Student: The target is a polymerase beta nucleotidyltransferase domain-containing protein from Flavobacterium: MLSKSQLHIIIETLKPYHPKKIGLFGSVARNEENIESDIDILFSLHKPIGLFTLSKIHFELEEKLHRKVDLISENGLNKFIKEKVLKEVRYFYEN

The starting binder is a nanobody: EVQLVESGGGLVQPGGSLRLSCAASGFTVSSYLMAWFRQAPGKEREGVSGIYSSEGKTYYADSVKGRFTISSDNAKNTVYLQMNSLRPEDTAVYYCARLVITIYGGIIGYFRLYWGKGTLVTVSS

Folding the sequences together gives this model.
Amino acid sequence: MLSKSQLHIIIETLKPYHPKKIGLFGSVARNEENIESDIDILFSLHKPIGLFTLSKIHFELEEKLHRKVDLISENGLNKFIKEKVLKEVRYFYEN
Amino acid sequence: EVQLVESGGGLVQPGGSLRLSCAASGFTVSSYLMAWFRQAPGKEREGVSGIYSSEGKTYYADSVKGRFTISSDNAKNTVYLQMNSLRPEDTAVYYCARLVITIYGGIIGYFRLYWGKGTLVTVSS
């Protein structure tokens, strides 16, 4: 489980890109993480962002969270994978 | 464990040259999109160059095109950035990265980076 301050870091880092939804999945969402578990962040945006912008977001998140991060864009998932992820995700931001 | 170690940074005069190296371990560089990024003081980190050596593809930011050359030595598992005609605005910490991405419908889905610790390049007269 991430702390309220960690969730705030994620929200504020993504906020300039106008996210629709932000959620967690994987071991953190299932409450099965250990202290070194990766943070799997699912997000959706109103418009897609490029590789360099994603790189900047990824770096900023890992720097601020001190944890390894996977970024997953809902818009870039095929239908099969999307449905599987959506069953597991725990959203903490919706606009 | 994935590790990336940059070297070759230093102080150089405008118009000079440097070659950066990125020694990789824990994976084979030829199997991944490898890139150089840089971050100047007070600036956002930006992409510089990329190489996907198994496909023979290279990429350059407009600001460095014609001056910088990315390459790899797959036998040494090392990526290089040859920087020529250096300018003061090239001053930055340069980072090597391994990119893991998926694309579906022209949109990046999965995204993860592995970063090195960086090497400082200072271009000053």

How does it sit?

Tutor: All structures and binding changes here are computed, with no laboratory measurement, and numbering is sequential along each chain. The binder's CDR3 loop runs along a target strand, where Gly109 and Phe111 form backbone hydrogen bonds with target Ser73 and Leu71. Binder framework residues Phe37, Glu44, Arg45 and Trp115 lie against a target helix. This design is our first template, the best so far, on which variants are built.

Student: What happens with binder Phe111 to Leu and Arg112 to Leu?

Tutor: The modelled interaction gets much weaker, with no reliable pose. In the template, Phe111 nestles between the target's helix and strand, and Arg112 forms salt bridges with target Asp38 and Asp70. Losing either the ring or the charge could be responsible.

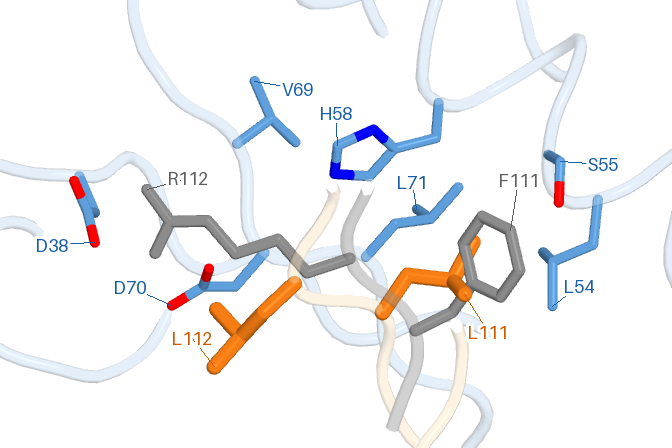
Binder Phe111 to Leu and Arg112 to Leu near target Asp38, Asp70 and Leu71, with old side chains gray, new ones orange and target residues blue. Each close-up shows one of several predicted models, with close polar atoms joined by dashes; a bond that most other predictions lack is treated as absent in the text.

Student: And Arg112 to Val with Leu113 to Glu?

Tutor: This is expected to be a far weaker binder, and its placement is uncertain. Valine cannot form the salt bridges, and glutamate brings a charge where leucine lies against target Ser55 and His58.

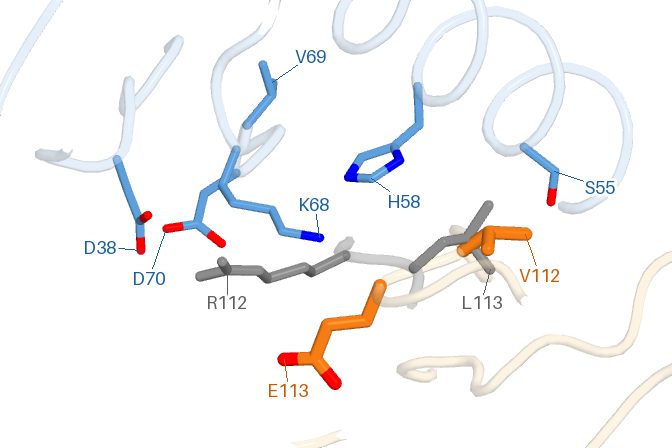
Arg112 to Val and Leu113 to Glu, overlaid on the template's pose near target Asp38, Ser55, His58 and Asp70.

Student: What about Ile107 to Leu and Ile108 to Leu?

Tutor: The pair is predicted to be deleterious. Residue 107 keeps target Asn75 but loses Pro48 and Gly76. Residue 108 leaves target Leu51 and gains backbone hydrogen bonds to Ser73 and Gly76. The altered branching may reshape the loop unfavorably.

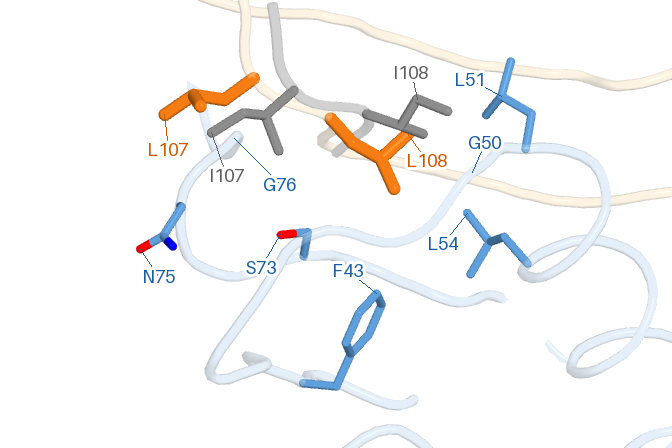
Ile107 to Leu and Ile108 to Leu near target Leu51, Leu54, Ser73, Asn75 and Gly76.

Student: Tyr104 to Leu?

Tutor: The modelled interaction weakens. Tyrosine covers target Leu77 and Asn78, while leucine reaches only Asn78, so the broad ring seems to suit this loop better.

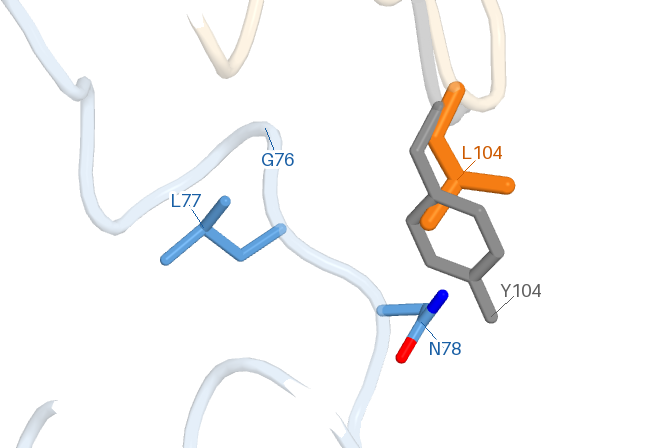
Tyr104 to Leu beside target Leu77 and Asn78.

Student: Tyr104 to Val together with Leu113 to Phe?

Tutor: Predicted binding is much weaker, with no dependable pose. Valine may be too short for target Leu77, and phenylalanine may crowd target Ser55 and His58.

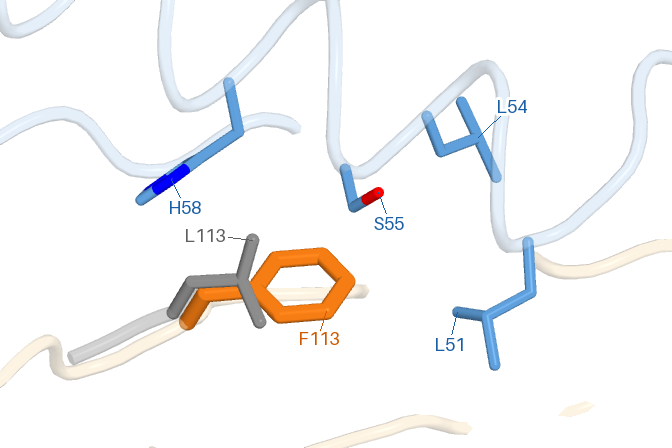
Leu113 to Phe near target Ser55 and His58.

Student: Suppose Leu113 to Phe comes with Leu33 to Pro.

Tutor: That is also predicted to be strongly deleterious, and the pose is again uncertain. Binder Leu33 only grazes target Leu51, but proline could distort CDR1. The recurring Phe113 is a suspect, though it never appears alone.

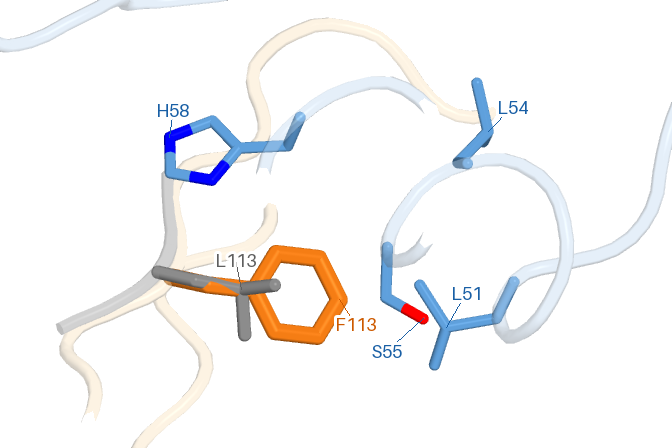
Leu113 to Phe beside target Leu54, Ser55 and His58.

Student: How about Tyr59 to His and Leu113 to Val?

Tutor: The modelled interaction gets stronger, and this becomes the template. Binder His59, in CDR2, meets target Phe52, whereas tyrosine had no consistent contact. The smaller Val113 preserves leucine's contacts with target Ser55 and His58. Either substitution could supply the gain.

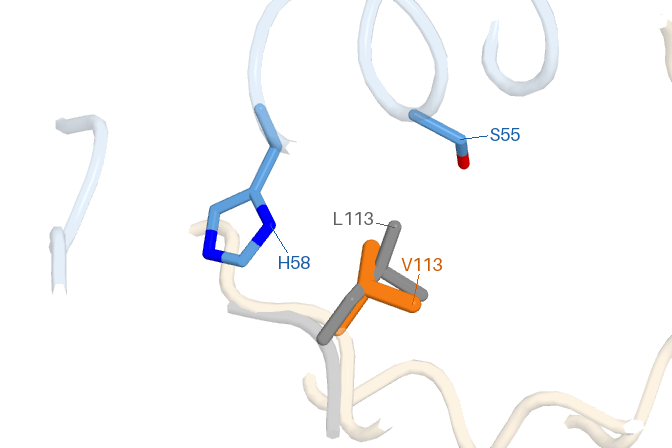
Leu113 to Val against target Ser55 and His58.

Student: Gly50 to Tyr with Ile101 to Leu?

Tutor: We expect a stronger binder, so both carry forward. Glycine has no side chain to offer, while Tyr50 rests on target Leu51 and Phe52. Residue 101 loosens its contact with target Leu51. Covering that hydrophobic patch with a ring is a plausible benefit, though the pairing prevents firm credit.

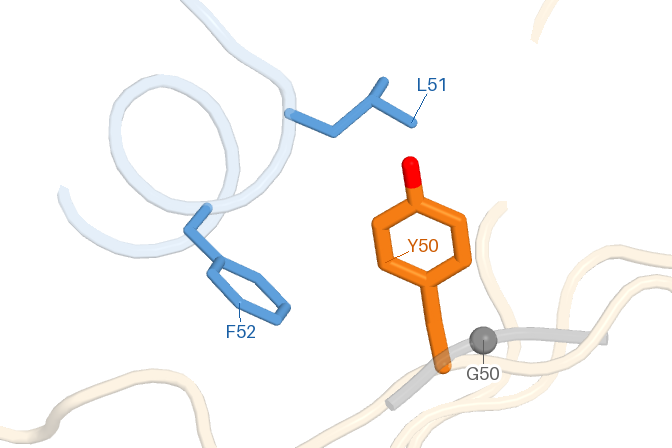
Gly50 to Tyr beside target Leu51 and Phe52.

Student: Gly109 to Asn and Arg112 to His?

Tutor: The modelled interaction weakens sharply. Asn109 keeps the backbone bond to target Ser73 and adds a hydrogen bond to Gly76. His112 hydrogen bonds to target His58 and Asp70, but both salt bridges vanish. Mostly uncharged histidine is probably a poor replacement for arginine.

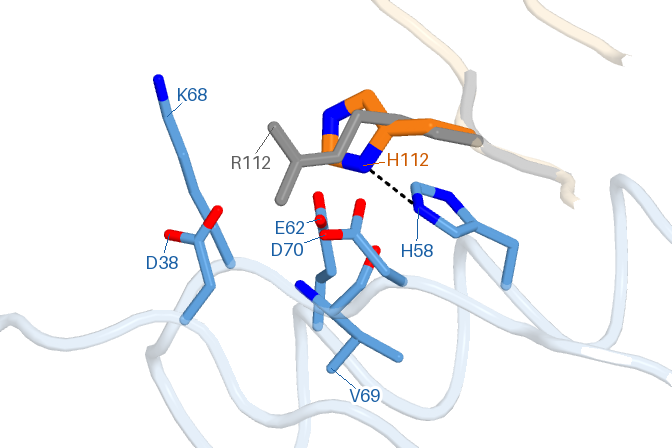
Arg112 to His near target Asp38, His58 and Asp70.

Student: What do Tyr50 to Leu and Leu99 to Ser do?

Tutor: They are predicted to be highly deleterious, leaving no trustworthy pose. The ring over target Leu51 and Phe52 is gone. Binder Leu99 only brushes target Ser55, but might support CDR3 in a way serine cannot.

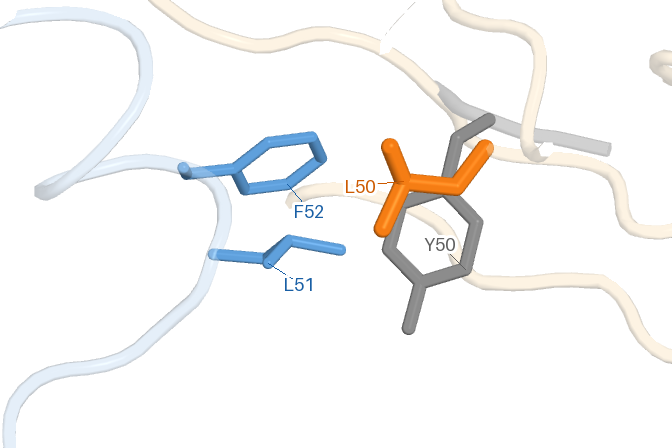
Tyr50 to Leu near target Leu51 and Phe52.

Student: And Phe111 to Tyr by itself?

Tutor: This should be a far weaker binder by the prediction. Tyrosine retains the contacts with target Leu51, Leu54, Ser55 and Leu71, and adds a contact with His58 and a hydrogen bond to Ser55. The contacts don't explain the drop; perhaps burying a hydroxyl in this largely hydrophobic site is costly.

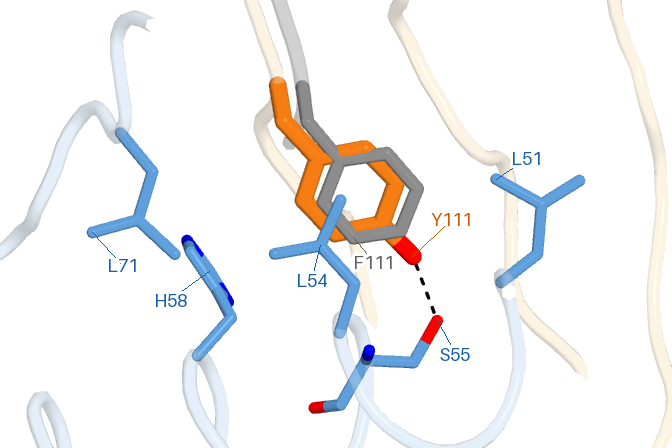
Phe111 to Tyr among target Leu51, Leu54, Ser55, His58 and Leu71.

Student: Ile107 to Glu?

Tutor: It is predicted to be beneficial and joins the template. Isoleucine touches target Asn75 and Gly76, and glutamate only Asn75. No new bond accounts for the gain, though a polar side chain may suit this polar spot.

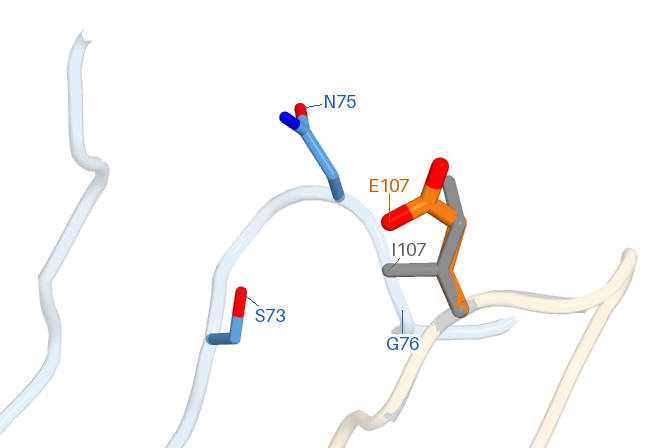
Ile107 to Glu near target Asn75 and Gly76.

Student: Tyr104 to Asn with Val113 to His?

Tutor: The modelled interaction gets much weaker. Asn104 still touches target Leu77 and Asn78, and the new side chains hydrogen bond to target Leu77's backbone and His58, respectively. Meanwhile, binder Glu107 loses target Asn75, and Arg112 loses its bond to the backbone of target Val69. The new bonds may not repay a disturbed fit.

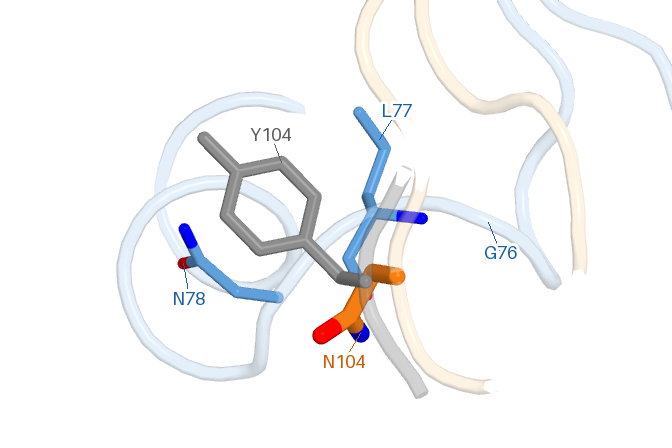
Tyr104 to Asn beside target Gly76, Leu77 and Asn78.

Student: His59 to Ile and Val113 to Ser?

Tutor: The expected result is a weaker binder. Ile59 loses target Phe52, while Ser113 hydrogen bonds to target His58 but gives up Ser55. Reduced packing at either site could matter.

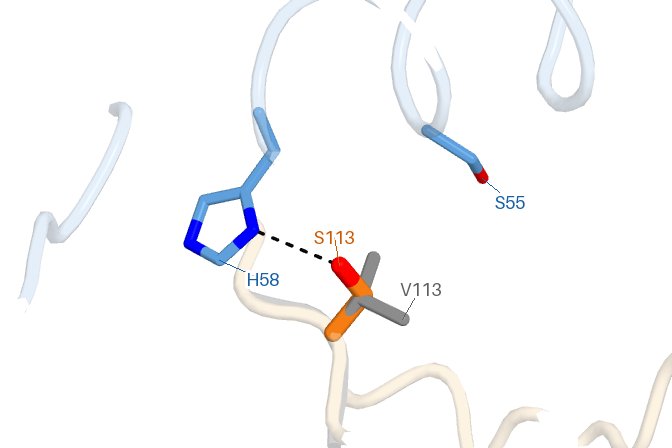
Val113 to Ser near target Ser55 and His58.

Student: What of Tyr50 to Val and Tyr110 to His?

Tutor: Together they are predicted to be deleterious. Val50 keeps target Phe52 but misses Leu51. His110 touches target Ile72 in place of tyrosine's packing and hydrogen bond with Asp70. Both shorter side chains seem to lack reach.

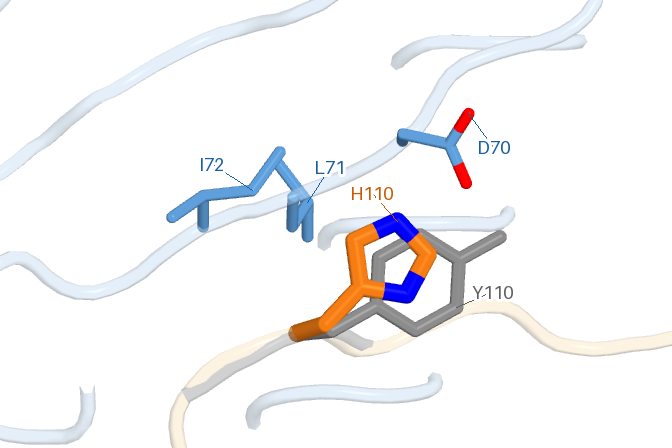
Tyr110 to His near target Asp70 and Ile72.

Student: Leu99 to Phe?

Tutor: The modelled interaction is weaker. Leucine skims target Leu51 and Ser55, whereas phenylalanine presses on Leu51. The closer contact doesn't explain the loss, but the bulk might disturb neighboring residues.

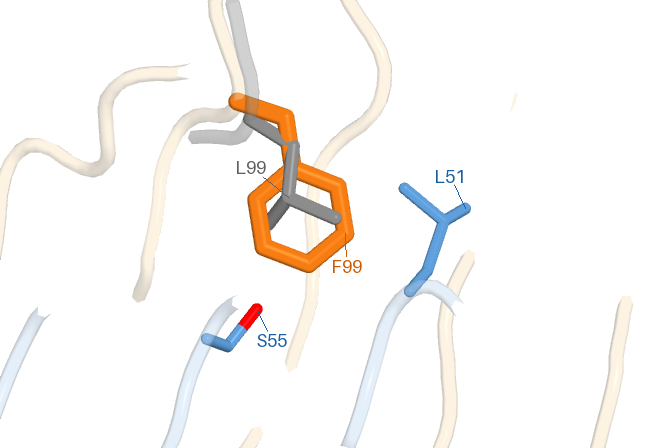
Leu99 to Phe near target Leu51 and Ser55.

Student: His59 to Asn?

Tutor: That is predicted to be about neutral, and the template keeps histidine. Asparagine makes only glancing contact with target Phe52, suggesting that histidine's closer packing contributes little.

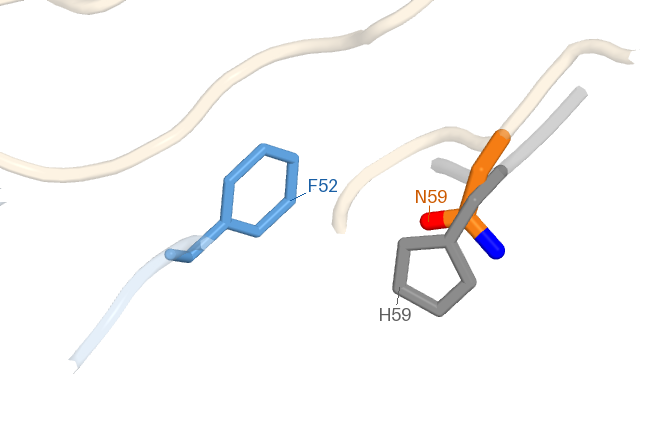
His59 to Asn beside target Phe52.

Student: Arg112 to Asp?

Tutor: Predicted binding becomes far weaker. The salt bridges to target Asp38 and Asp70 disappear, and aspartate sits near the negative charges of target Glu62 and Asp70, despite a hydrogen bond to His58. This single substitution supports a need for positive charge, consistent with every other replacement here.

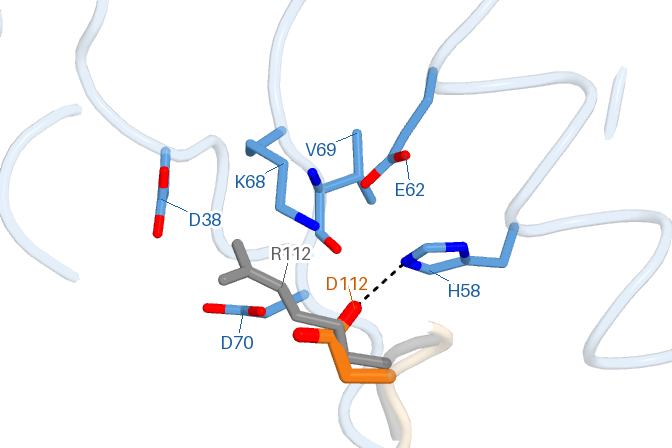
Arg112 to Asp near target Asp38, His58, Glu62 and Asp70.

Student: Which design is best overall?

Tutor: The template carrying Gly50 to Tyr, Tyr59 to His, Ile101 to Leu, Ile107 to Glu and Leu113 to Val. It has a confidently modelled interface and is expected to be a much stronger binder than the start: EVQLVESGGGLVQPGGSLRLSCAASGFTVSSYLMAWFRQAPGKEREGVSYIYSSEGKTHYADSVKGRFTISSDNAKNTVYLQMNSLRPEDTAVYYCARLVLTIYGGEIGYFRVYWGKGTLVTVSS

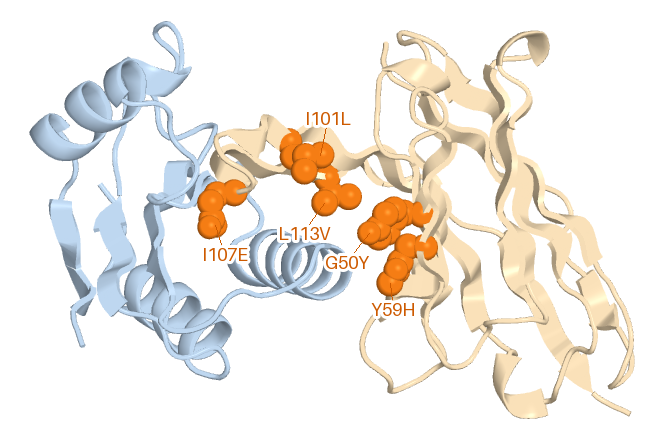
The final complex, with the target pale blue, the binder pale orange and side chains that differ from the start as orange spheres.

Student: So what does this target want from a binder?

Tutor: The predictions favor a CDR3 paired with the target strand, with phenylalanine at binder position 111 against target Leu54 and Leu71, and arginine at 112 facing target Asp38 and Asp70. They also favor tyrosine at 104 over target Leu77, glutamate at 107 and leucine over phenylalanine at 99. Paired substitutions suggest, less firmly, tyrosine at 50 over target Leu51 and Phe52, tyrosine at 110 by target Asp70, and a compact hydrophobic residue at 113. Binder position 59 accepts histidine or asparagine. The framework contacts with the helix persist but are untested.

The predictions argue against a hydroxyl on the ring at 111, losing the positive charge at 112, shrinking the tyrosines and, tentatively, rings or charge at 113. Extra hydrogen bonds alone are a poor guide to a better fit.